Our target is the core-binding domain of a XerD-like tyrosine recombinase from Lactococcus lactis subsp. lactis: MKLPNEIDEYLASRNFSENTRSNYHYDLVSLQAFFEDKSLTTENLELYKIQISNLSPAAQRRKISSANQYLLFLY

Our starting binder is a nanobody of 125 residues: EVQLVESGGGLVQPGGSLRLSCAASGFGAIAFAMAWFRQAPGKEREGVSGIYTSSGSTYYADSVKGRFTISSDNAKNTVYLQMNSLRPEDTAVYYCARALPFATNLLSPDDMHYWGKGTLVTVSS

Co-folded model of the target and the binder:
Amino acid sequence: MKLPNEIDEYLASRNFSENTRSNYHYDLVSLQAFFEDKSLTTENLELYKIQISNLSPAAQRRKISSANQYLLFLY
Amino acid sequence: EVQLVESGGGLVQPGGSLRLSCAASGFGAIAFAMAWFRQAPGKEREGVSGIYTSSGSTYYADSVKGRFTISSDNAKNTVYLQMNSLRPEDTAVYYCARALPFATNLLSPDDMHYWGKGTLVTVSS
Repeated sequence: MKLPNEIDEYLASRNFSENTRSNYHYDLVSLQAFFEDKSLTTENLELYKIQISNLSPAAQRRKISSANQYLLFLY
Repeated sequence: EVQLVESGGGLVQPGGSLRLSCAASGFGAIAFAMAWFRQAPGKEREGVSGIYTSSGSTYYADSVKGRFTISSDNAKNTVYLQMNSLRPEDTAVYYCARALPFATNLLSPDDMHYWGKGTLVTVSS
């Protein structure tokens, strides 16, 4: 199952501040790139968590939060 | 329409068995983890068991290990909880829940984004 790219649609559907919108856009583009050649499986979601594990705890939380919200929007 | 429908609750004597079912519908194609929670009168809701439906990895609260078994039938979008050697302290309303895509603890209610209505299990002489 391939991750559809609806990032612009998602961000348009939410009433984010400009800073939040920009940060989420950056985070979701990174998520999309990670899944460009990978299926949406529990295993690959875990691999994404490993990829971001070197970031600060706050950055990890933001990336996971935006990813959870986006995936719930899609599915 | 997203739905989780639990069934299989009832009255059973100590030492008995029950099998709970949770039928999921309305969710997209992405595989999510599912979990069972329970809440006894006057107590907080606690995690019982969780399963990652794609990998089959399972998790159990210490109080139910060896007695309860979680499983899934992905073709039916259904998760089961087999409860053996039931005790009066297992009396509770049992809830099925769907975890967030990036859940880290399937026994934590904070990692769940959707809840069923619950099914009552009473274990009494």

We number each chain sequentially, without an antibody numbering scheme. However plausible they look, the structures and binding effects here are all computed, and none is measured.

Let's walk around the site. From the binder's CDR3 loop, Phe102 settles among the target's helices, while Leu100, Pro101 and His113 cover target Asn68, Leu71 and Leu72. CDR2 meets target Thr42, and CDR1 lies against target loop residues Met1, Leu40 and Tyr75. Each step makes one edit to the best design so far, the incumbent.

## Step 1: Position 102

We begin in CDR3 with phenylalanine 102 to methionine, and the predicted effect on binding is favorable. The ring sits against target Leu45, Tyr48, Lys49, Ile64, Ala67, Asn68 and Leu71. Methionine gives up Leu71, keeps the rest, and adds a backbone hydrogen bond to Lys49 beside the existing one to Asn68. Its flexible, greasy chain may let the loop seat better. We keep the edit.

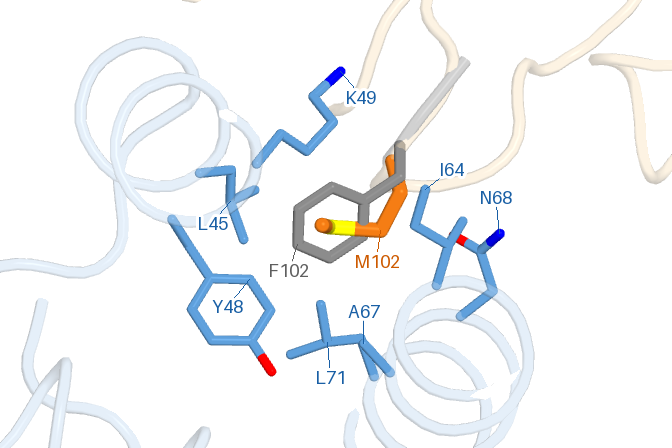
Phenylalanine 102 to methionine, with the old side chain gray, the new one orange, and target residues including Tyr48, Lys49 and Asn68 blue. Only one of the repeated predictions is pictured each time, with dashes for its possible hydrogen bonds; some don't hold up in repeat predictions, and the text doesn't count them.

## Step 2: Position 100

With leucine 100 to histidine, predicted recognition of the target is poorer than in the incumbent. Leucine rests on target Asn68, while the histidine variant cannot be placed reliably, so we have no new contacts to interpret. Leucine stays.

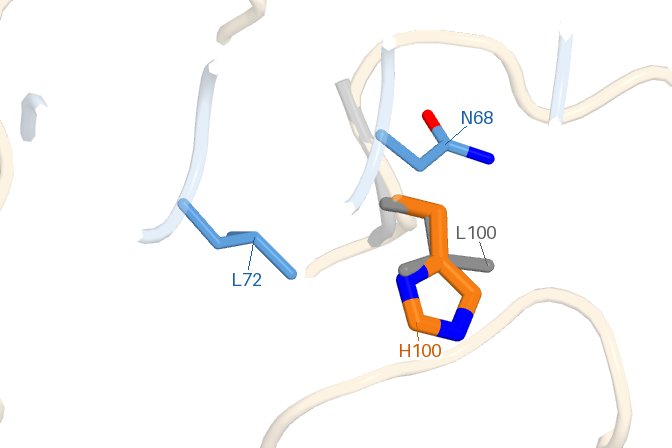
Leucine 100 to histidine, with target Asn68 and Leu72.

## Step 3: Position 100

The leucine 100 to isoleucine variant shows reduced binding in the model. Again its placement is uncertain. Isoleucine is just as greasy but branches nearer the backbone, so leucine's shape may matter against target Asn68. The incumbent stands.

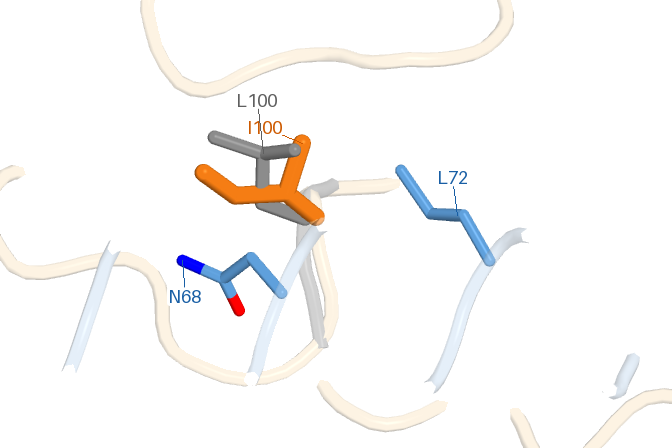
Leucine 100 to isoleucine, with target Asn68 and Leu72.

## Step 4: Position 54

Serine 54 to aspartate, placed in the incumbent's CDR2, shifts predicted binding favorably. Serine already hydrogen-bonds to target Thr42. Aspartate bonds to both its side chain and its backbone, and presses against it too. A carboxylate can accept hydrogen bonds on both oxygens, which probably suits this spot. We carry Asp54 forward.

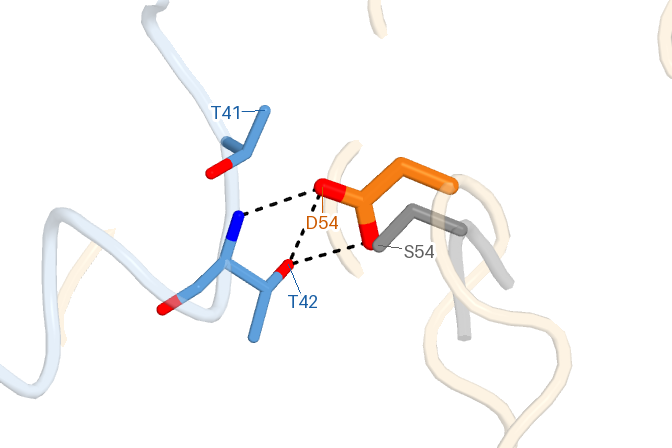
Serine 54 to aspartate, with target Thr41 and Thr42.

## Step 5: Position 28

Glycine 28 to valine, in CDR1, leaves the binder's predicted potency about the same. A backbone-to-backbone hydrogen bond with target Tyr75 gives way to packing on that residue, and binder Thr104 loses its packing against target Lys49. Perhaps the gains and losses cancel. We keep glycine.

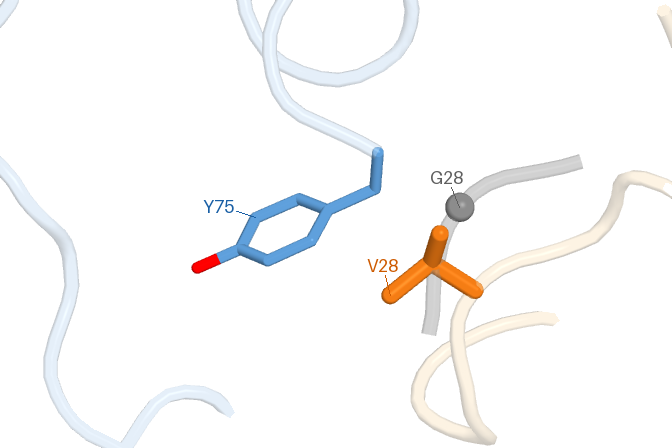
Glycine 28 to valine, with target Tyr75.

## Step 6: Position 32

Next is phenylalanine 32 to lysine, also in CDR1, and the computed effect is unfavorable. Phenylalanine has no lasting target contact here, and lysine only grazes target Met1, Leu40 and Thr42. A charge may be unwelcome beside this largely nonpolar patch. We drop the edit.

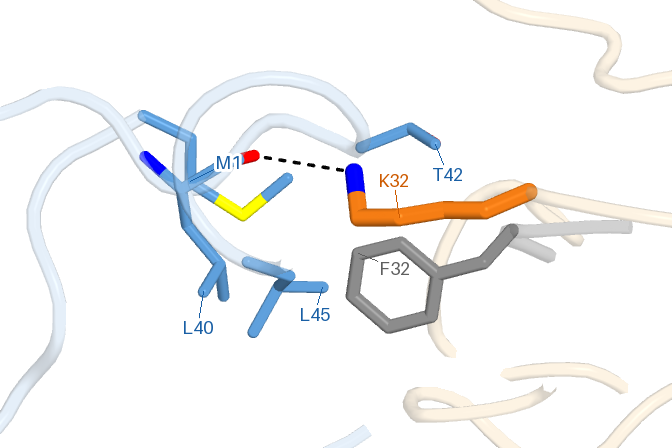
Phenylalanine 32 to lysine, with target Met1, Leu40, Thr42 and Leu45.

## Step 7: Position 32

In the phenylalanine 32 to tyrosine variant, modelled recognition is poorer than in the incumbent. Neither ring engages the target consistently, so the contacts don't explain the cost of the added hydroxyl. Phenylalanine stays.

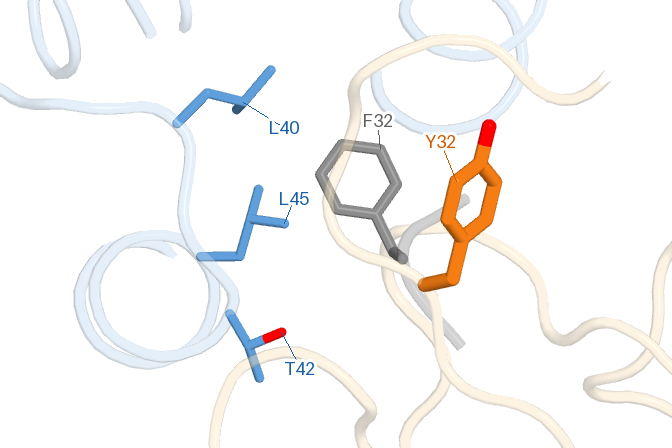
Phenylalanine 32 to tyrosine, with target Leu40, Thr42 and Leu45.

## Step 8: Position 54

The aspartate 54 to lysine variant shows sharply reduced predicted binding. The hydrogen bonds and packing with target Thr42 all disappear, and lysine finds no stable partner instead. Its long, positive side chain cannot accept hydrogen bonds, which likely explains the loss. We hold on to aspartate.

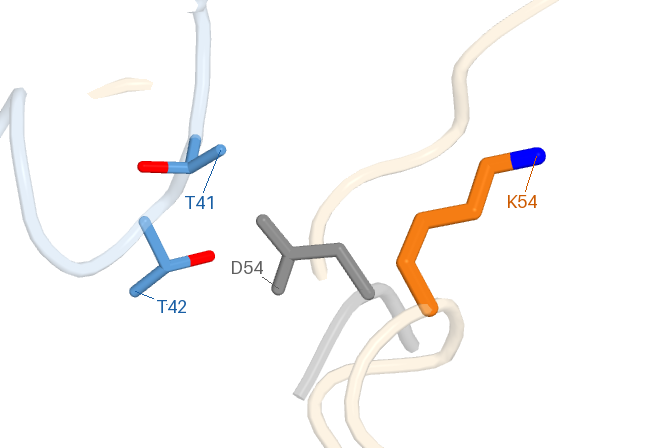
Aspartate 54 to lysine, with target Thr41 and Thr42.

## Step 9: Position 32

Phenylalanine 32 to leucine, placed in the incumbent, leaves computed binding roughly where it was. Leucine brushes target Thr42 and Leu45, where the ring has no persistent contact. Set beside lysine and tyrosine, this suggests that being nonpolar matters more here than being aromatic. The incumbent is unchanged.

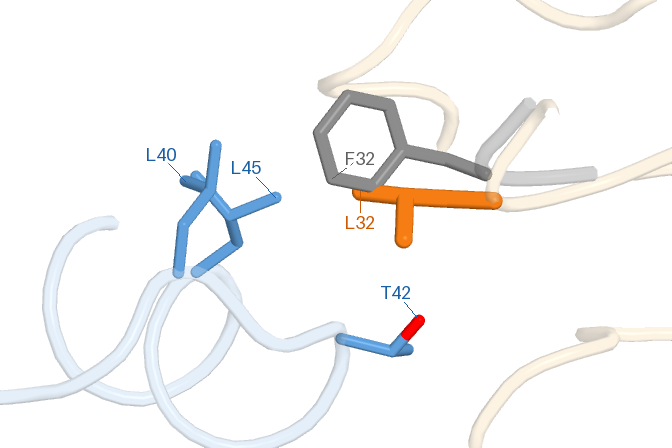
Phenylalanine 32 to leucine, with target Leu40, Thr42 and Leu45.

## Step 10: Position 28

Glycine 28 to histidine is predicted to make the binder more potent. Glycine's backbone hydrogen bond to target Tyr75 is replaced by packing against both Tyr75 and Met1, and binder Phe32 now reaches Met1 too. CDR3 pays a price: Met102 leaves target Ala67, while Ala103 loses its backbone hydrogen bond to target Lys49 and Thr104 its packing there. The broader CDR1 contact may outweigh those losses. His28 joins the incumbent.

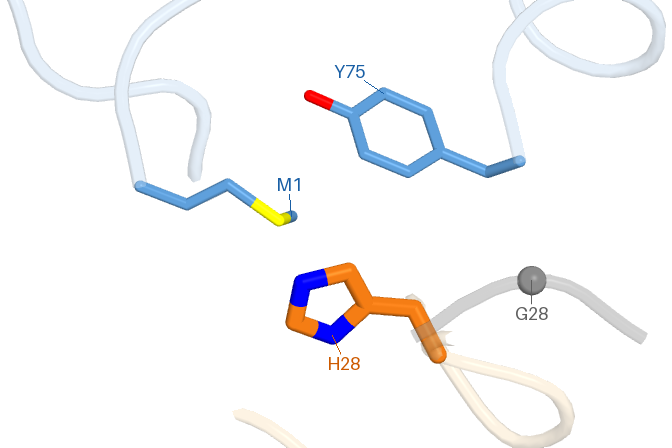
Glycine 28 to histidine, with target Met1 and Tyr75.

## Step 11: Position 100

Now leucine 100 to histidine comes up on the current incumbent, and the predicted effect is strongly unfavorable. Histidine lies against target Asn68 just as leucine does, so the contacts alone don't account for the drop. A flat, polar ring may simply fit less well. Leucine remains.

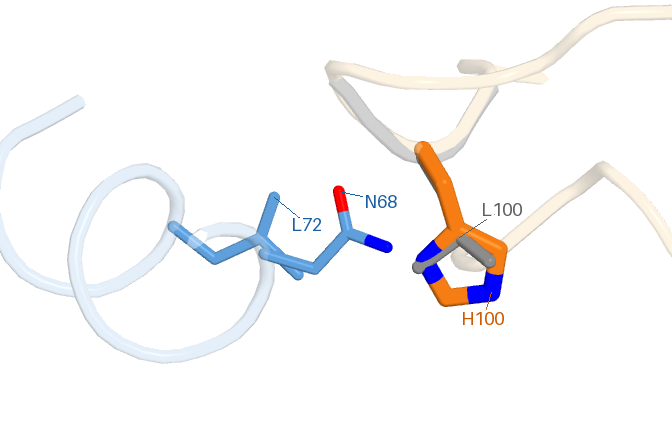
Leucine 100 to histidine, with target Asn68 and Leu72.

## Step 12: Position 54

With aspartate 54 to tryptophan, expected recognition falls below the incumbent's. The indole leans on target Met1 and Leu40, abandoning the hydrogen bonds to Thr42. Binder Phe32 exchanges those same two residues for target Leu71, and binder Thr104 regains its packing on target Lys49. New packing apparently cannot replace aspartate's polar grip, and we set the edit aside.

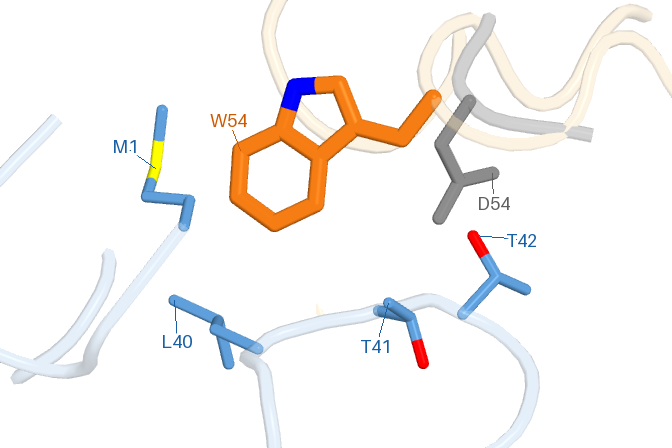
Aspartate 54 to tryptophan, with target Met1, Leu40, Thr41 and Thr42.

## Step 13: Position 104

The threonine 104 to isoleucine variant, in CDR3, shows weaker computed binding. Both side chains merely skim target Lys49, and binder Ala103 even recovers its backbone hydrogen bond to that lysine. The contacts leave this result unexplained. Threonine stays.

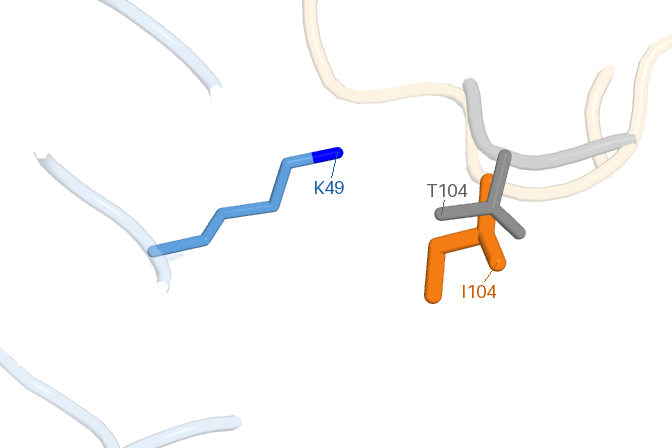
Threonine 104 to isoleucine, with target Lys49.

## Step 14: Position 52

Tyrosine 52 to asparagine, placed in CDR2, shifts modelled binding favorably. Both residues sit against target Thr42, and the contact changes come in CDR3: Met102 returns to target Ala67, and Ala103 regains its backbone hydrogen bond to target Lys49. The smaller side chain may let both loops settle together. We adopt Asn52.

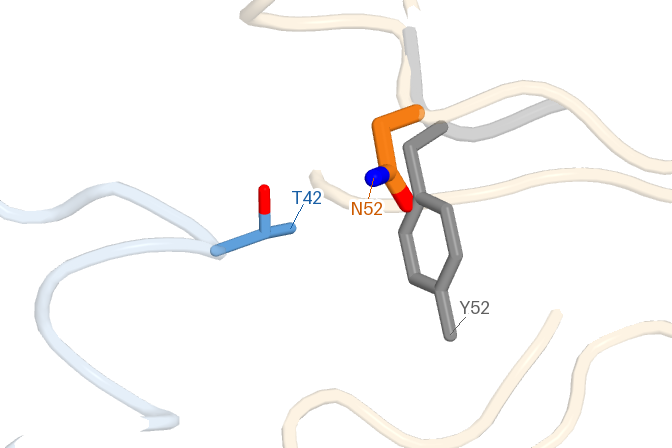
Tyrosine 52 to asparagine, with target Thr42.

## Step 15: Position 102

Methionine 102 to tryptophan renders the binder far less potent in the prediction. Methionine nestles among the target's helices, with backbone hydrogen bonds to Lys49 and Asn68, whereas the tryptophan variant yields no trustworthy arrangement. Given that methionine also outperforms phenylalanine, we might infer that the indole is too bulky or rigid. We keep methionine.

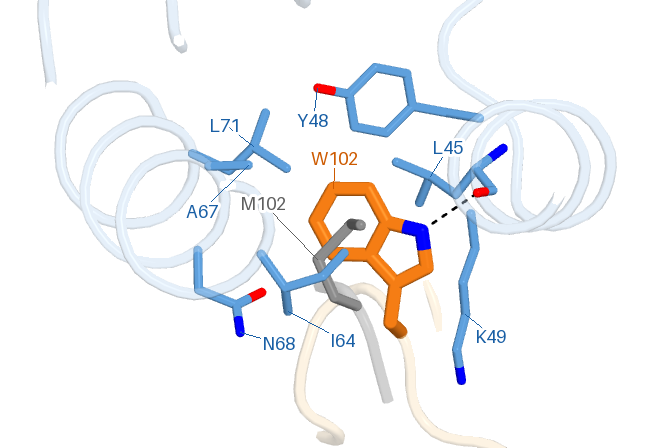
Methionine 102 to tryptophan, with target residues including Leu45, Tyr48, Lys49, Ile64 and Asn68.

## Step 16: Position 113

For histidine 113 to isoleucine, in CDR3, the computed effect is unfavorable. Either residue touches target Leu72, but binder Phe32 loses target Met1. That distant change may contribute, though the local contact offers no explanation. Histidine stays.

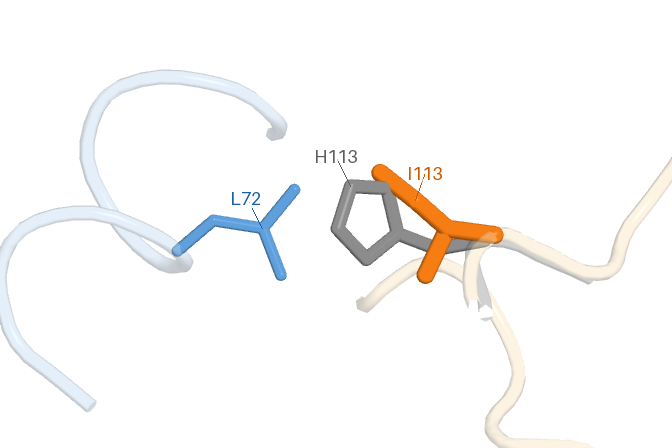
Histidine 113 to isoleucine, with target Leu72.

## What this target wants

Our best design combines glycine 28 to histidine, tyrosine 52 to asparagine, serine 54 to aspartate and phenylalanine 102 to methionine. It is predicted to bind far better than the start, with a confidently modelled interface.

Here is its sequence: EVQLVESGGGLVQPGGSLRLSCAASGFHAIAFAMAWFRQAPGKEREGVSGINTDSGSTYYADSVKGRFTISSDNAKNTVYLQMNSLRPEDTAVYYCARALPMATNLLSPDDMHYWGKGTLVTVSS

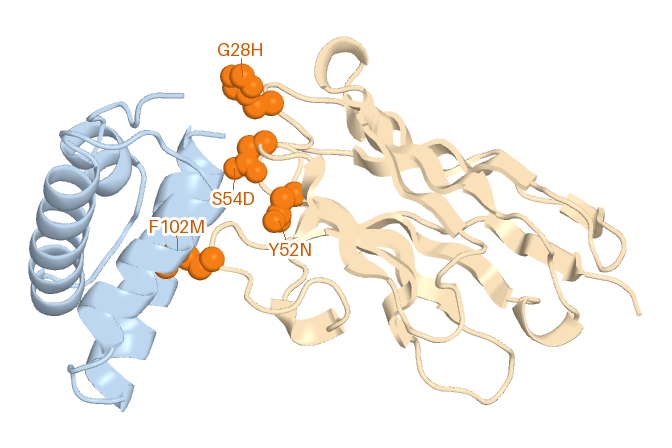
The whole final complex, with the target pale blue, the binder pale orange, and side chains that differ from the start as orange spheres.

So what do the predictions favor? In CDR3, they favor a flexible, hydrophobic methionine at 102 among the target's helices, and leucine at 100 against target Asn68. Binder Pro101 and His113 cover the target's leucines 71 and 72, while binder Met102, Ala103 and Thr104 hydrogen-bond to target Lys49.

In CDR2, they favor compact polar residues at target Thr42: aspartate at 54 to accept hydrogen bonds, with asparagine at 52 alongside. In CDR1, they favor histidine at 28 against target Tyr75, whose backbone also bonds to binder Arg98, and a nonpolar residue at 32. In the final complex, that phenylalanine rests on target Met1, Leu40, Thr42, Leu45 and Tyr75.

On the binder, the predictions argue most strongly against tryptophan at 102, lysine at 54 and histidine at 100. They also disfavor tryptophan at 54, lysine or tyrosine at 32, and isoleucine at 100, 104 or 113. Even on this rather greasy site, extra bulk or hydrophobicity is no dependable route to better predicted binding.